An aspartate on one of the target's helices drew three binder residues to itself at once: an arginine, a glutamine and a lysine. It belonged to a HEAT repeat domain-containing protein from Actinomycetes, and the binder facing it was a helical miniprotein of 71 residues.

Here is the target sequence, possibly one domain of the full protein: MDVNKVLVRAFVSVVVSIDLTDDEDIDPDVATDILEPAAALFRDLSEEGRREATSLILECAELEENPERRAAILEFPQAIGLLGDD

And here is the starting binder: SEEQVEKLFERLKREFEEQTGGELEISDEEIRKTARKALKKSGGHEVTPLLIRQFLKYLKKIAEKKRAAAQ

Predicted structure:
């Protein structure tokens, strides 16, 4: 697995874990402070970069065995703004 | 920026009502305050759906605390 695939998988794993953690364990206000800087980085991607990032993220879903986490990964491109239709 | 606040307010209010089924109450003032916070955290850029989900959790937490305090 190349470095880029490892980094994407690691990033997605962290974000999905934060997103699925109960708000009594991670304060949502704190979660937004953690997530916003990462989400902001995706704003600068070209259309091609967005498609490449989406492809890499969706590969993570194929590797994920937990159904709840897999569903979150499948929604991740839309959730982080990569799909552009909203 | 005020147009952005109103758009985000409407989205947060709609999604809050959809997710809670009307079982939790929250004032328009609290939702608008949260919309302003969200835009400040995003530096004035459009707030992503991922962050909107976290702000909805925040609003639910506030609404639950106010309900509990009223009992």
């Amino acid at each position: 697995m190349d470095v880029n695939k490892v980094l994407v998988r690691a990033f997605v794993s962290v974000v999905v874990s934060i997103d699925l953690t109960d708000d009594e364990d991670i304060d949502p206000d704190v979660a937004t402070d953690i997530l916003e800087p990462a989400a902001a980085l995706f704003r600068d991607l070209s259309e091609e970069g967005r498609r490449e990032a989406t492809s890499l993220i969706l590969e993570c879903a194929e590797l994920e065995e937990n159904p709840e986490r897999r569903a979150a990964i499948l929604e991740f491109p839309q959730a982080i703004g990569l799909l552009g239709d909203d | 920026s005020e147009e952005q606040v109103e758009k985000l307010f409407e989205r947060l209010k709609r999604e809050f009502e959809e997710q809670t089924g009307g079982e939790l109450e929250i004032s328009d003032e609290e939702i608008r305050k949260t919309a302003r916070k969200a835009l400040k955290k995003s530096g004035g850029h459009e707030v992503t759906p991922l962050l909107i989900r976290q702000f909805l959790k925040y609003l639910k937490k506030i609404a639950e605390k106010k309900r509990a305090a009223a009992q």

That aspartate was the target's Asp19. The binder's third helix ran past it and set Leu50 and Leu51 against a patch that included target Val15, Leu35 and Ala79, while its second helix faced target Asp29, Asp33 and Glu36. Every structure and every effect on binding described here came from computation, with nothing measured in an experiment. Each trial made one mutation in the current lead, the best binder up to that point, and was compared with it.

## Trial 1: Phe55 to Gln

Changing Phe55 to Gln, in the third helix, was predicted to strengthen binding. The ring had rested against target Thr32, and the amide formed a hydrogen bond with it, plausibly a better match for a hydroxyl group. Nearby contacts shifted too, with binder Lys41 losing its bonds to the side chains of target Asp29 and Thr32. This variant became the current lead.

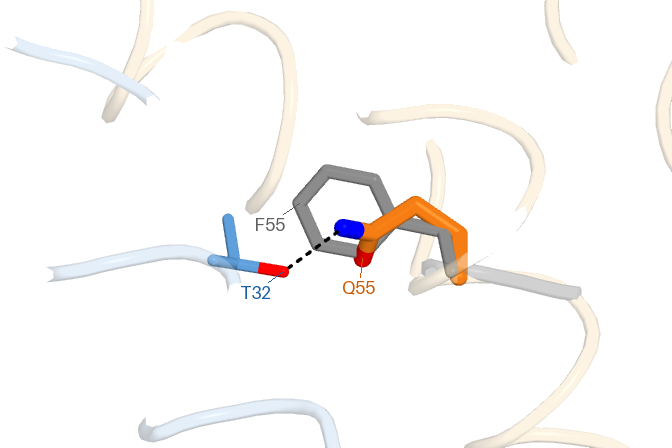
Phe55 to Gln beside target Thr32, with the old side chain in gray, the new one in orange and the target in blue. Throughout, dashed lines are the polar contacts of just the one model drawn; the text counts only contacts that most of the models share.

## Trial 2: Lys41 to Glu

In the second helix, Lys41 to Glu came out behind in the prediction and was dropped. The lysine had made a salt bridge with target Asp33, whereas the variant could not be placed reliably. Setting one acid opposite another probably turned attraction into repulsion.

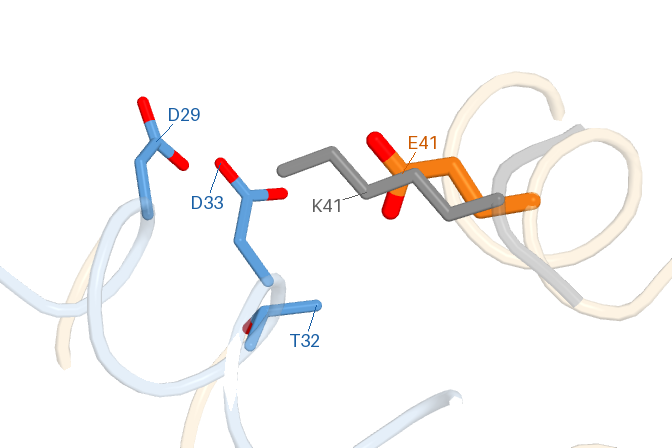
Lys41 to Glu, with target Asp29, Thr32 and Asp33.

## Trial 3: Tyr58 to His

Tyr58 to His left predicted binding essentially unchanged. From the third helix, tyrosine had lain against target Pro28 and Asp29, and histidine kept only the proline contact, which suggested that a smaller ring was enough. The current lead retained tyrosine.

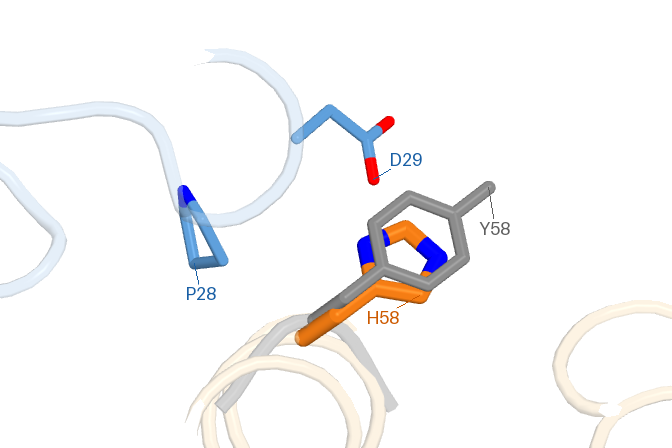
Tyr58 to His, with target Pro28 and Asp29.

## Trial 4: Glu46 to Lys

For Glu46 to Lys, in the loop before the third helix, the predicted effect was positive. Glutamate had had no steady partner, and lysine only brushed target Arg43, Asp85 and Asp86. The benefit may have come from reversing the charge near the target's acidic tail. Lys46 was carried forward.

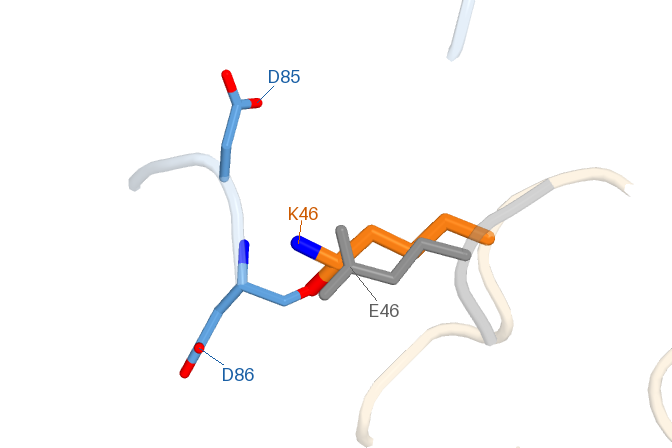
Glu46 to Lys, with target Asp85 and Asp86.

## Trial 5: His45 to Glu

Next door, His45 to Glu was expected to hurt and was set aside. Histidine had leaned on target Arg43. A glutamate might seem a natural partner for arginine, but no dependable model of the complex emerged, perhaps because the wider target surface was so acidic.

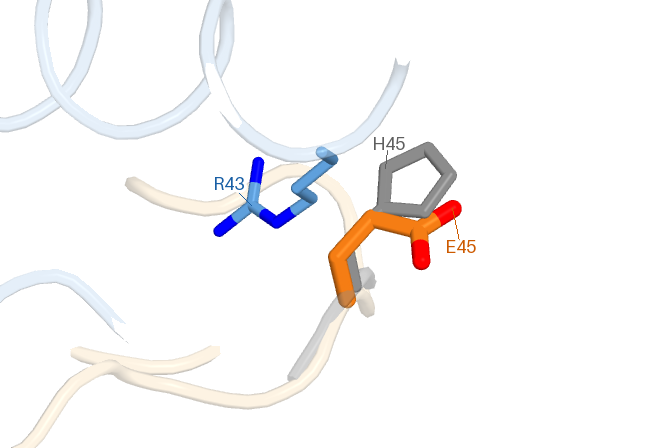
His45 to Glu, with target Arg43.

## Trial 6: Gln55 to Ser

Gln55 to Ser was predicted to weaken binding sharply. Glutamine had supplied the hydrogen bond to target Thr32, and with serine the binder's position became uncertain. Serine can form hydrogen bonds too, but it was probably too short here. Gln55 stayed.

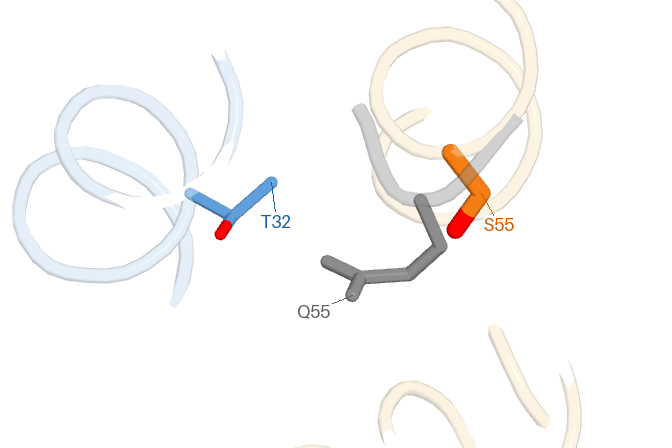
Gln55 to Ser, with target Thr32.

## Trial 7: Leu51 to Lys

Replacing Leu51 with Lys was predicted to destabilize the complex severely. Leucine had nestled among target Thr32, Leu35 and Glu36, and the variant found no convincing fit. Even with acids nearby, burying a charge in that space was likely costly, and the mutation was discarded.

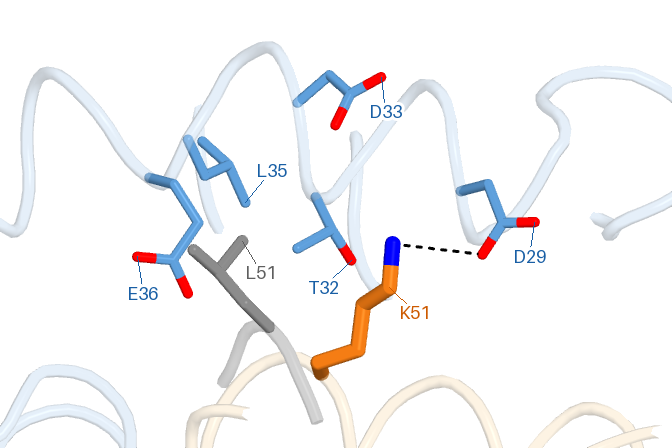
Leu51 to Lys, with target Asp29, Thr32, Asp33, Leu35 and Glu36.

## Trial 8: Arg53 to Phe

Arg53 to Phe, in the third helix, came out far behind in the prediction and was rejected. Arginine had formed a salt bridge with target Asp19. An aromatic ring offers a carboxylate neither a positive charge nor a good hydrogen bond donor, which may explain why no clear binding mode remained.

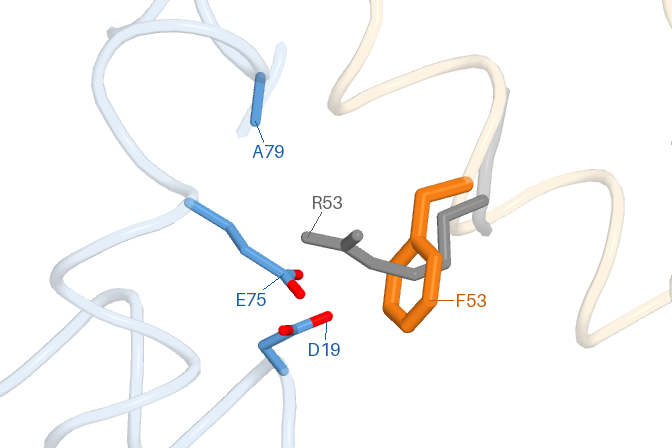
Arg53 to Phe, with target Asp19, Glu75 and Ala79.

## Trial 9: Lys41 to Leu

The predicted effect of Lys41 to Leu was strongly negative. In the current lead, lysine paired with target Asp33 and hydrogen-bonded to the backbone of target Asp29. A leucine side chain could do neither, a likely reason the complex was not modelled with confidence. Lysine remained.

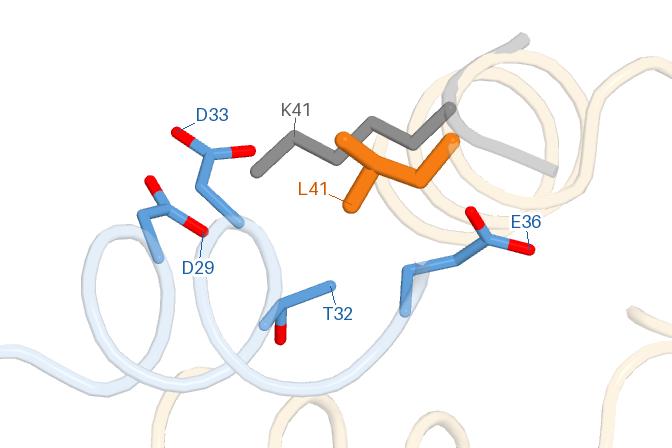
Lys41 to Leu, laid onto the earlier design's pose, with target Asp29, Thr32, Asp33 and Glu36.

## Trial 10: Arg53 to Gln

Arg53 to Gln was expected to hurt badly and was not kept. In place of the salt bridge to target Asp19 came a shorter, neutral side chain and no trustworthy placement. Polarity alone apparently could not substitute for arginine's charge and reach.

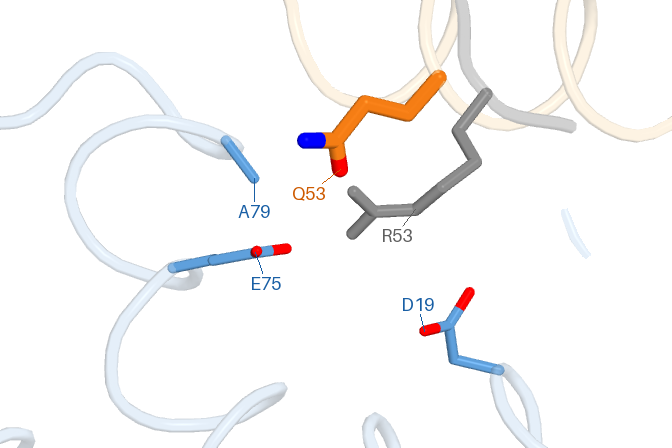
Arg53 to Gln, with target Asp19, Glu75 and Ala79.

## Trial 11: Lys61 to His

Farther along the third helix, Lys61 to His was predicted to weaken binding greatly, so lysine stayed. It had only grazed target Asp23, yet the variant had no well-defined position on the target. So faint a contact did not explain the loss, although longer-range charge attraction might.

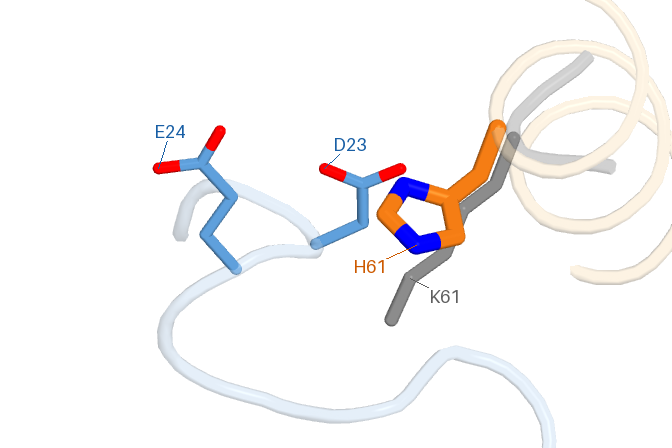
Lys61 to His, with target Asp23 and Glu24.

## Trial 12: Ser42 to His

With Ser42 to His, the binder fell far behind in the prediction, and the current lead stood. Serine, in the second helix, had sat against target Glu36. The variant gave no reliable structure, possibly because there was too little room for a ring.

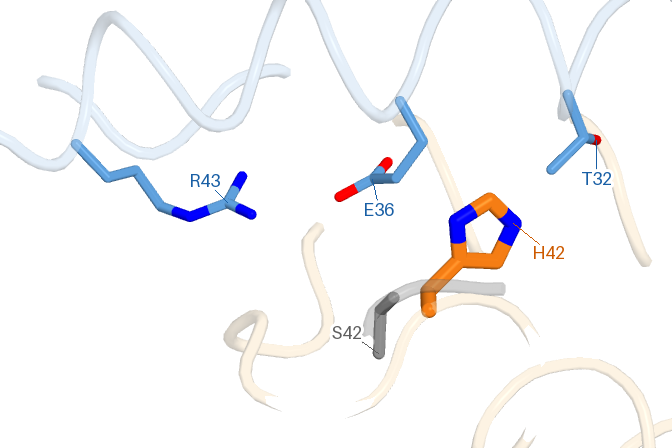
Ser42 to His, with target Thr32, Glu36 and Arg43.

## Trial 13: Arg53 to Lys

Arg53 to Lys was predicted to weaken binding, though less than phenylalanine or glutamine had. Lysine preserved the salt bridge and also packed against target Asp19, so the contacts alone did not account for the drop. Arginine, whose guanidinium group may grip a carboxylate better, was retained.

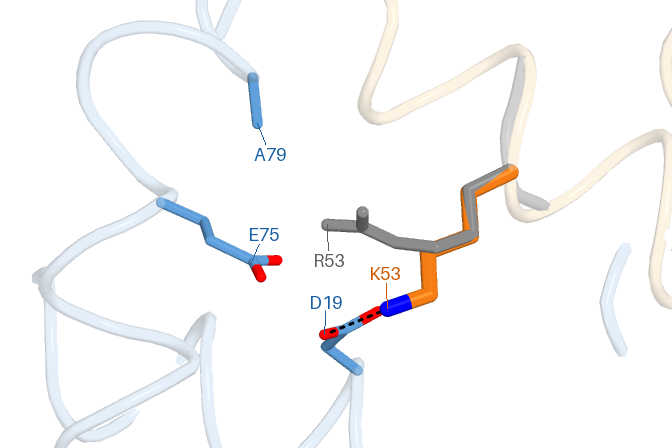
Arg53 to Lys, with target Asp19, Glu75 and Ala79.

## Trial 14: Lys57 to Asn

Lys57 to Asn had a large negative predicted effect and was dropped. From the third helix, lysine had hydrogen-bonded to the backbone of target Asp19 and Thr21 while lying against Pro28. Asparagine was presumably too short to span these partners, and the bound arrangement was left in doubt.

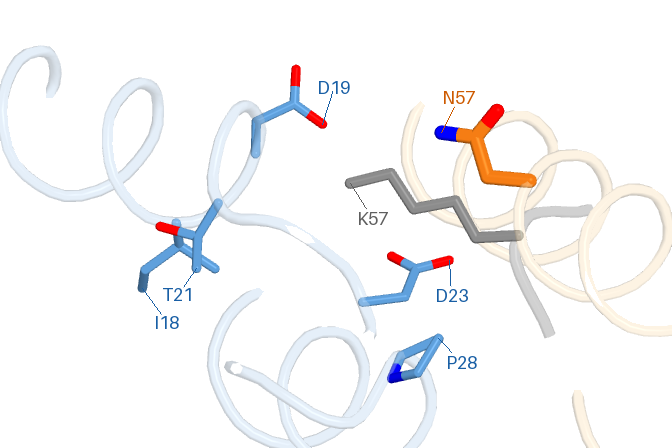
Lys57 to Asn, with target Ile18, Asp19, Thr21, Asp23 and Pro28.

## Trial 15: Glu64 to Arg

Glu64 to Arg was predicted to stabilize the complex substantially. Glutamate, late in the third helix, had made no lasting contact, whereas arginine formed salt bridges with Asp23 and Glu24 in a target loop. That apparently outweighed the loss of binder Lys41's hydrogen bond to the target backbone. The variant became the current lead.

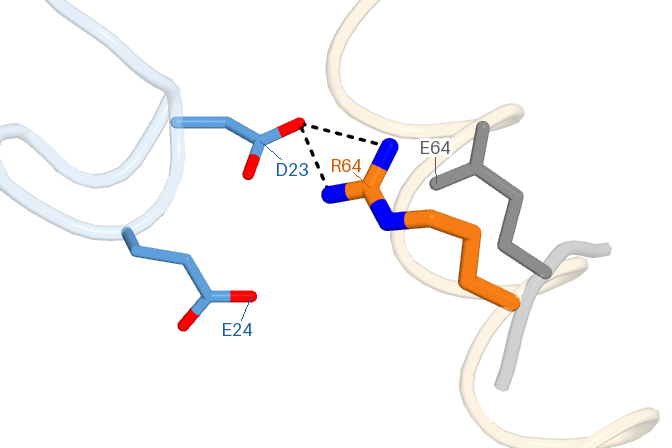
Glu64 to Arg, with target Asp23 and Glu24.

## Trial 16: Gln54 to Phe

In the same helix, Gln54 to Phe came out far behind in the prediction. Glutamine had rested on target Ala31, and the ring additionally reached Ile18, Asp19, Pro28 and Leu35. However, binder Leu50 lost target Asp19 and Leu35, and binder Thr48 lost target Ile80. Although binder Lys41 gained contacts, the ring may have wedged neighbouring packing apart. Gln54 stayed.

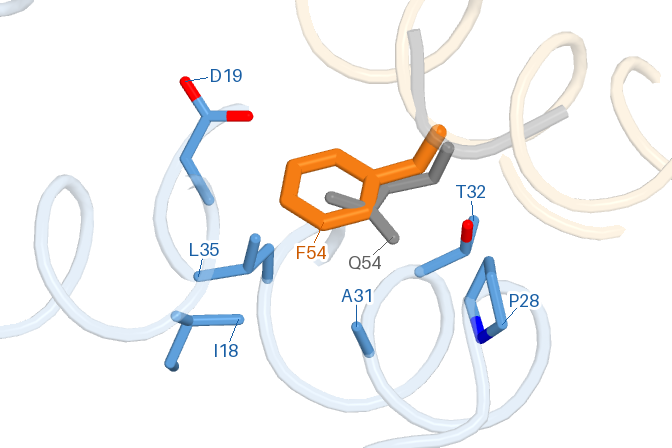
Gln54 to Phe, with target Ile18, Asp19, Pro28, Ala31, Thr32 and Leu35.

## Trial 17: Lys41 to Leu, with Arg64 present

Lys41 to Leu, repeated in the current lead, was expected to hurt greatly and was again discarded. This time the complex could be modelled, and the salt bridge to target Asp33 gave way to glancing contacts with Thr32, Asp33 and Glu36. Together with the glutamate variant, this pointed to a need for positive charge here.

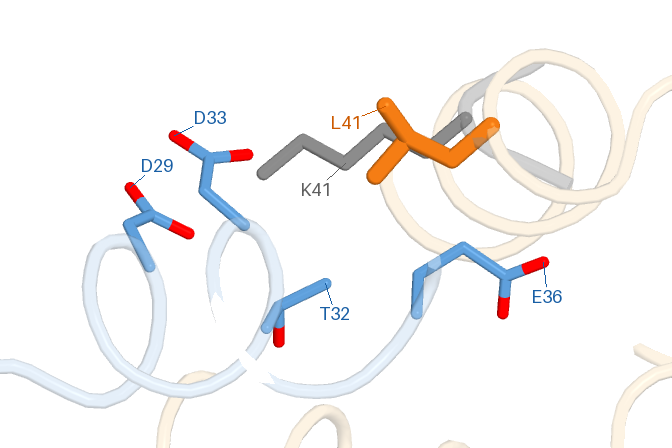
Lys41 to Leu, with target Asp29, Thr32, Asp33 and Glu36.

## Trial 18: Lys37 to Arg

Lys37 to Arg, in the second helix, came out about level in the prediction. Both side chains made a salt bridge with target Asp29, so either positive group seemed to serve. The current lead kept lysine.

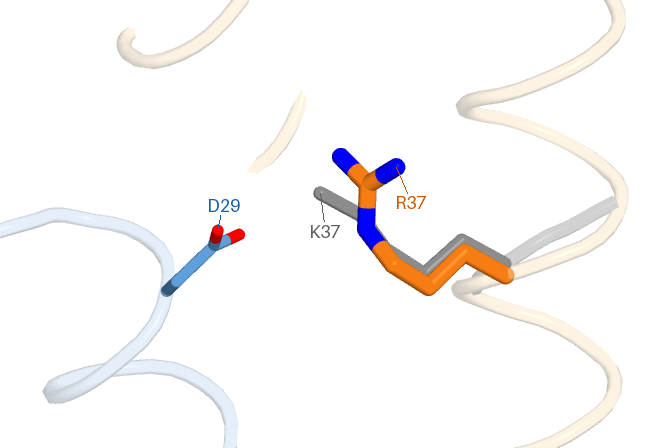
Lys37 to Arg, with target Asp29.

## Trial 19: Leu51 to Phe

Leu51 to Phe was predicted to destabilize the complex markedly and was rejected. The ring kept leucine's contacts with target Leu35 and Glu36 but traded Thr32 for Ala39. Binder Gln54 gained a hydrogen bond to target Asp19, while binder Leu50 lost target Val15 and binder Lys46 lost target Asp86. The extra bulk probably shifted how the helix sat.

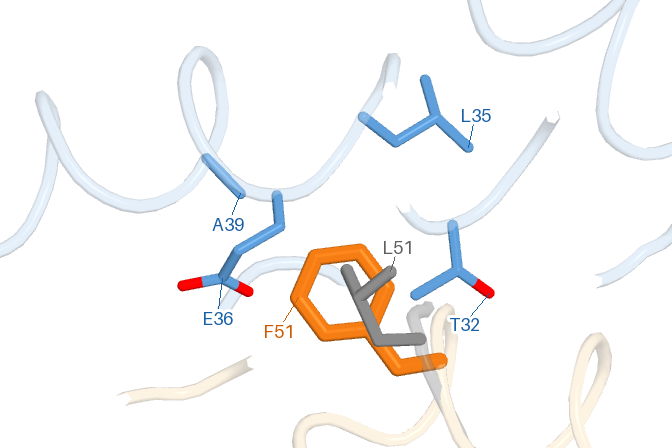
Leu51 to Phe, with target Thr32, Leu35, Glu36 and Ala39.

## The final design

The best design combined Phe55 to Gln, Glu46 to Lys and Glu64 to Arg. It came out far ahead of the start in the prediction, with a confidently modelled interface.

Its sequence was: SEEQVEKLFERLKREFEEQTGGELEISDEEIRKTARKALKKSGGHKVTPLLIRQQLKYLKKIARKKRAAAQ

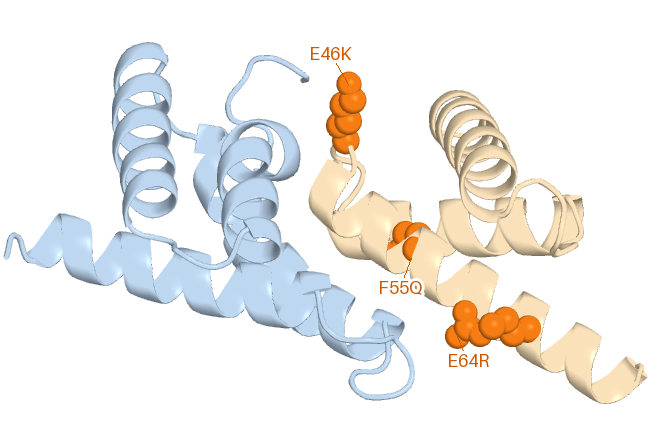
The whole final complex, with the target in pale blue, the binder in pale orange and the side chains that differ from the start as orange spheres.

## What the predictions favored

Against this target, the predictions favored a snug hydrophobic centre surrounded by positive charge. Binder Leu50 and Leu51 formed that centre around target Leu35, and position 51 did much better with leucine than with a charged or aromatic replacement. Glutamine was preferred at binder positions 54 and 55, the latter reaching target Thr32 with a hydrogen bond.

Around the centre, they favored long, basic binder side chains: Arg53 for target Asp19, Lys41 for target Asp33, Arg64 for target Asp23 and Glu24, and Lys57 for the target backbone. Lysine was also preferred at binder positions 46 and 61, near acidic stretches. Position 37 accepted lysine or arginine, and position 58 tyrosine or histidine.

The predictions argued against acids at binder positions 41, 45, 46 and 64, rings at 42, 51 and 54, shorter side chains at 55 and 57, and giving up the positive charge at 41, 53 or 61.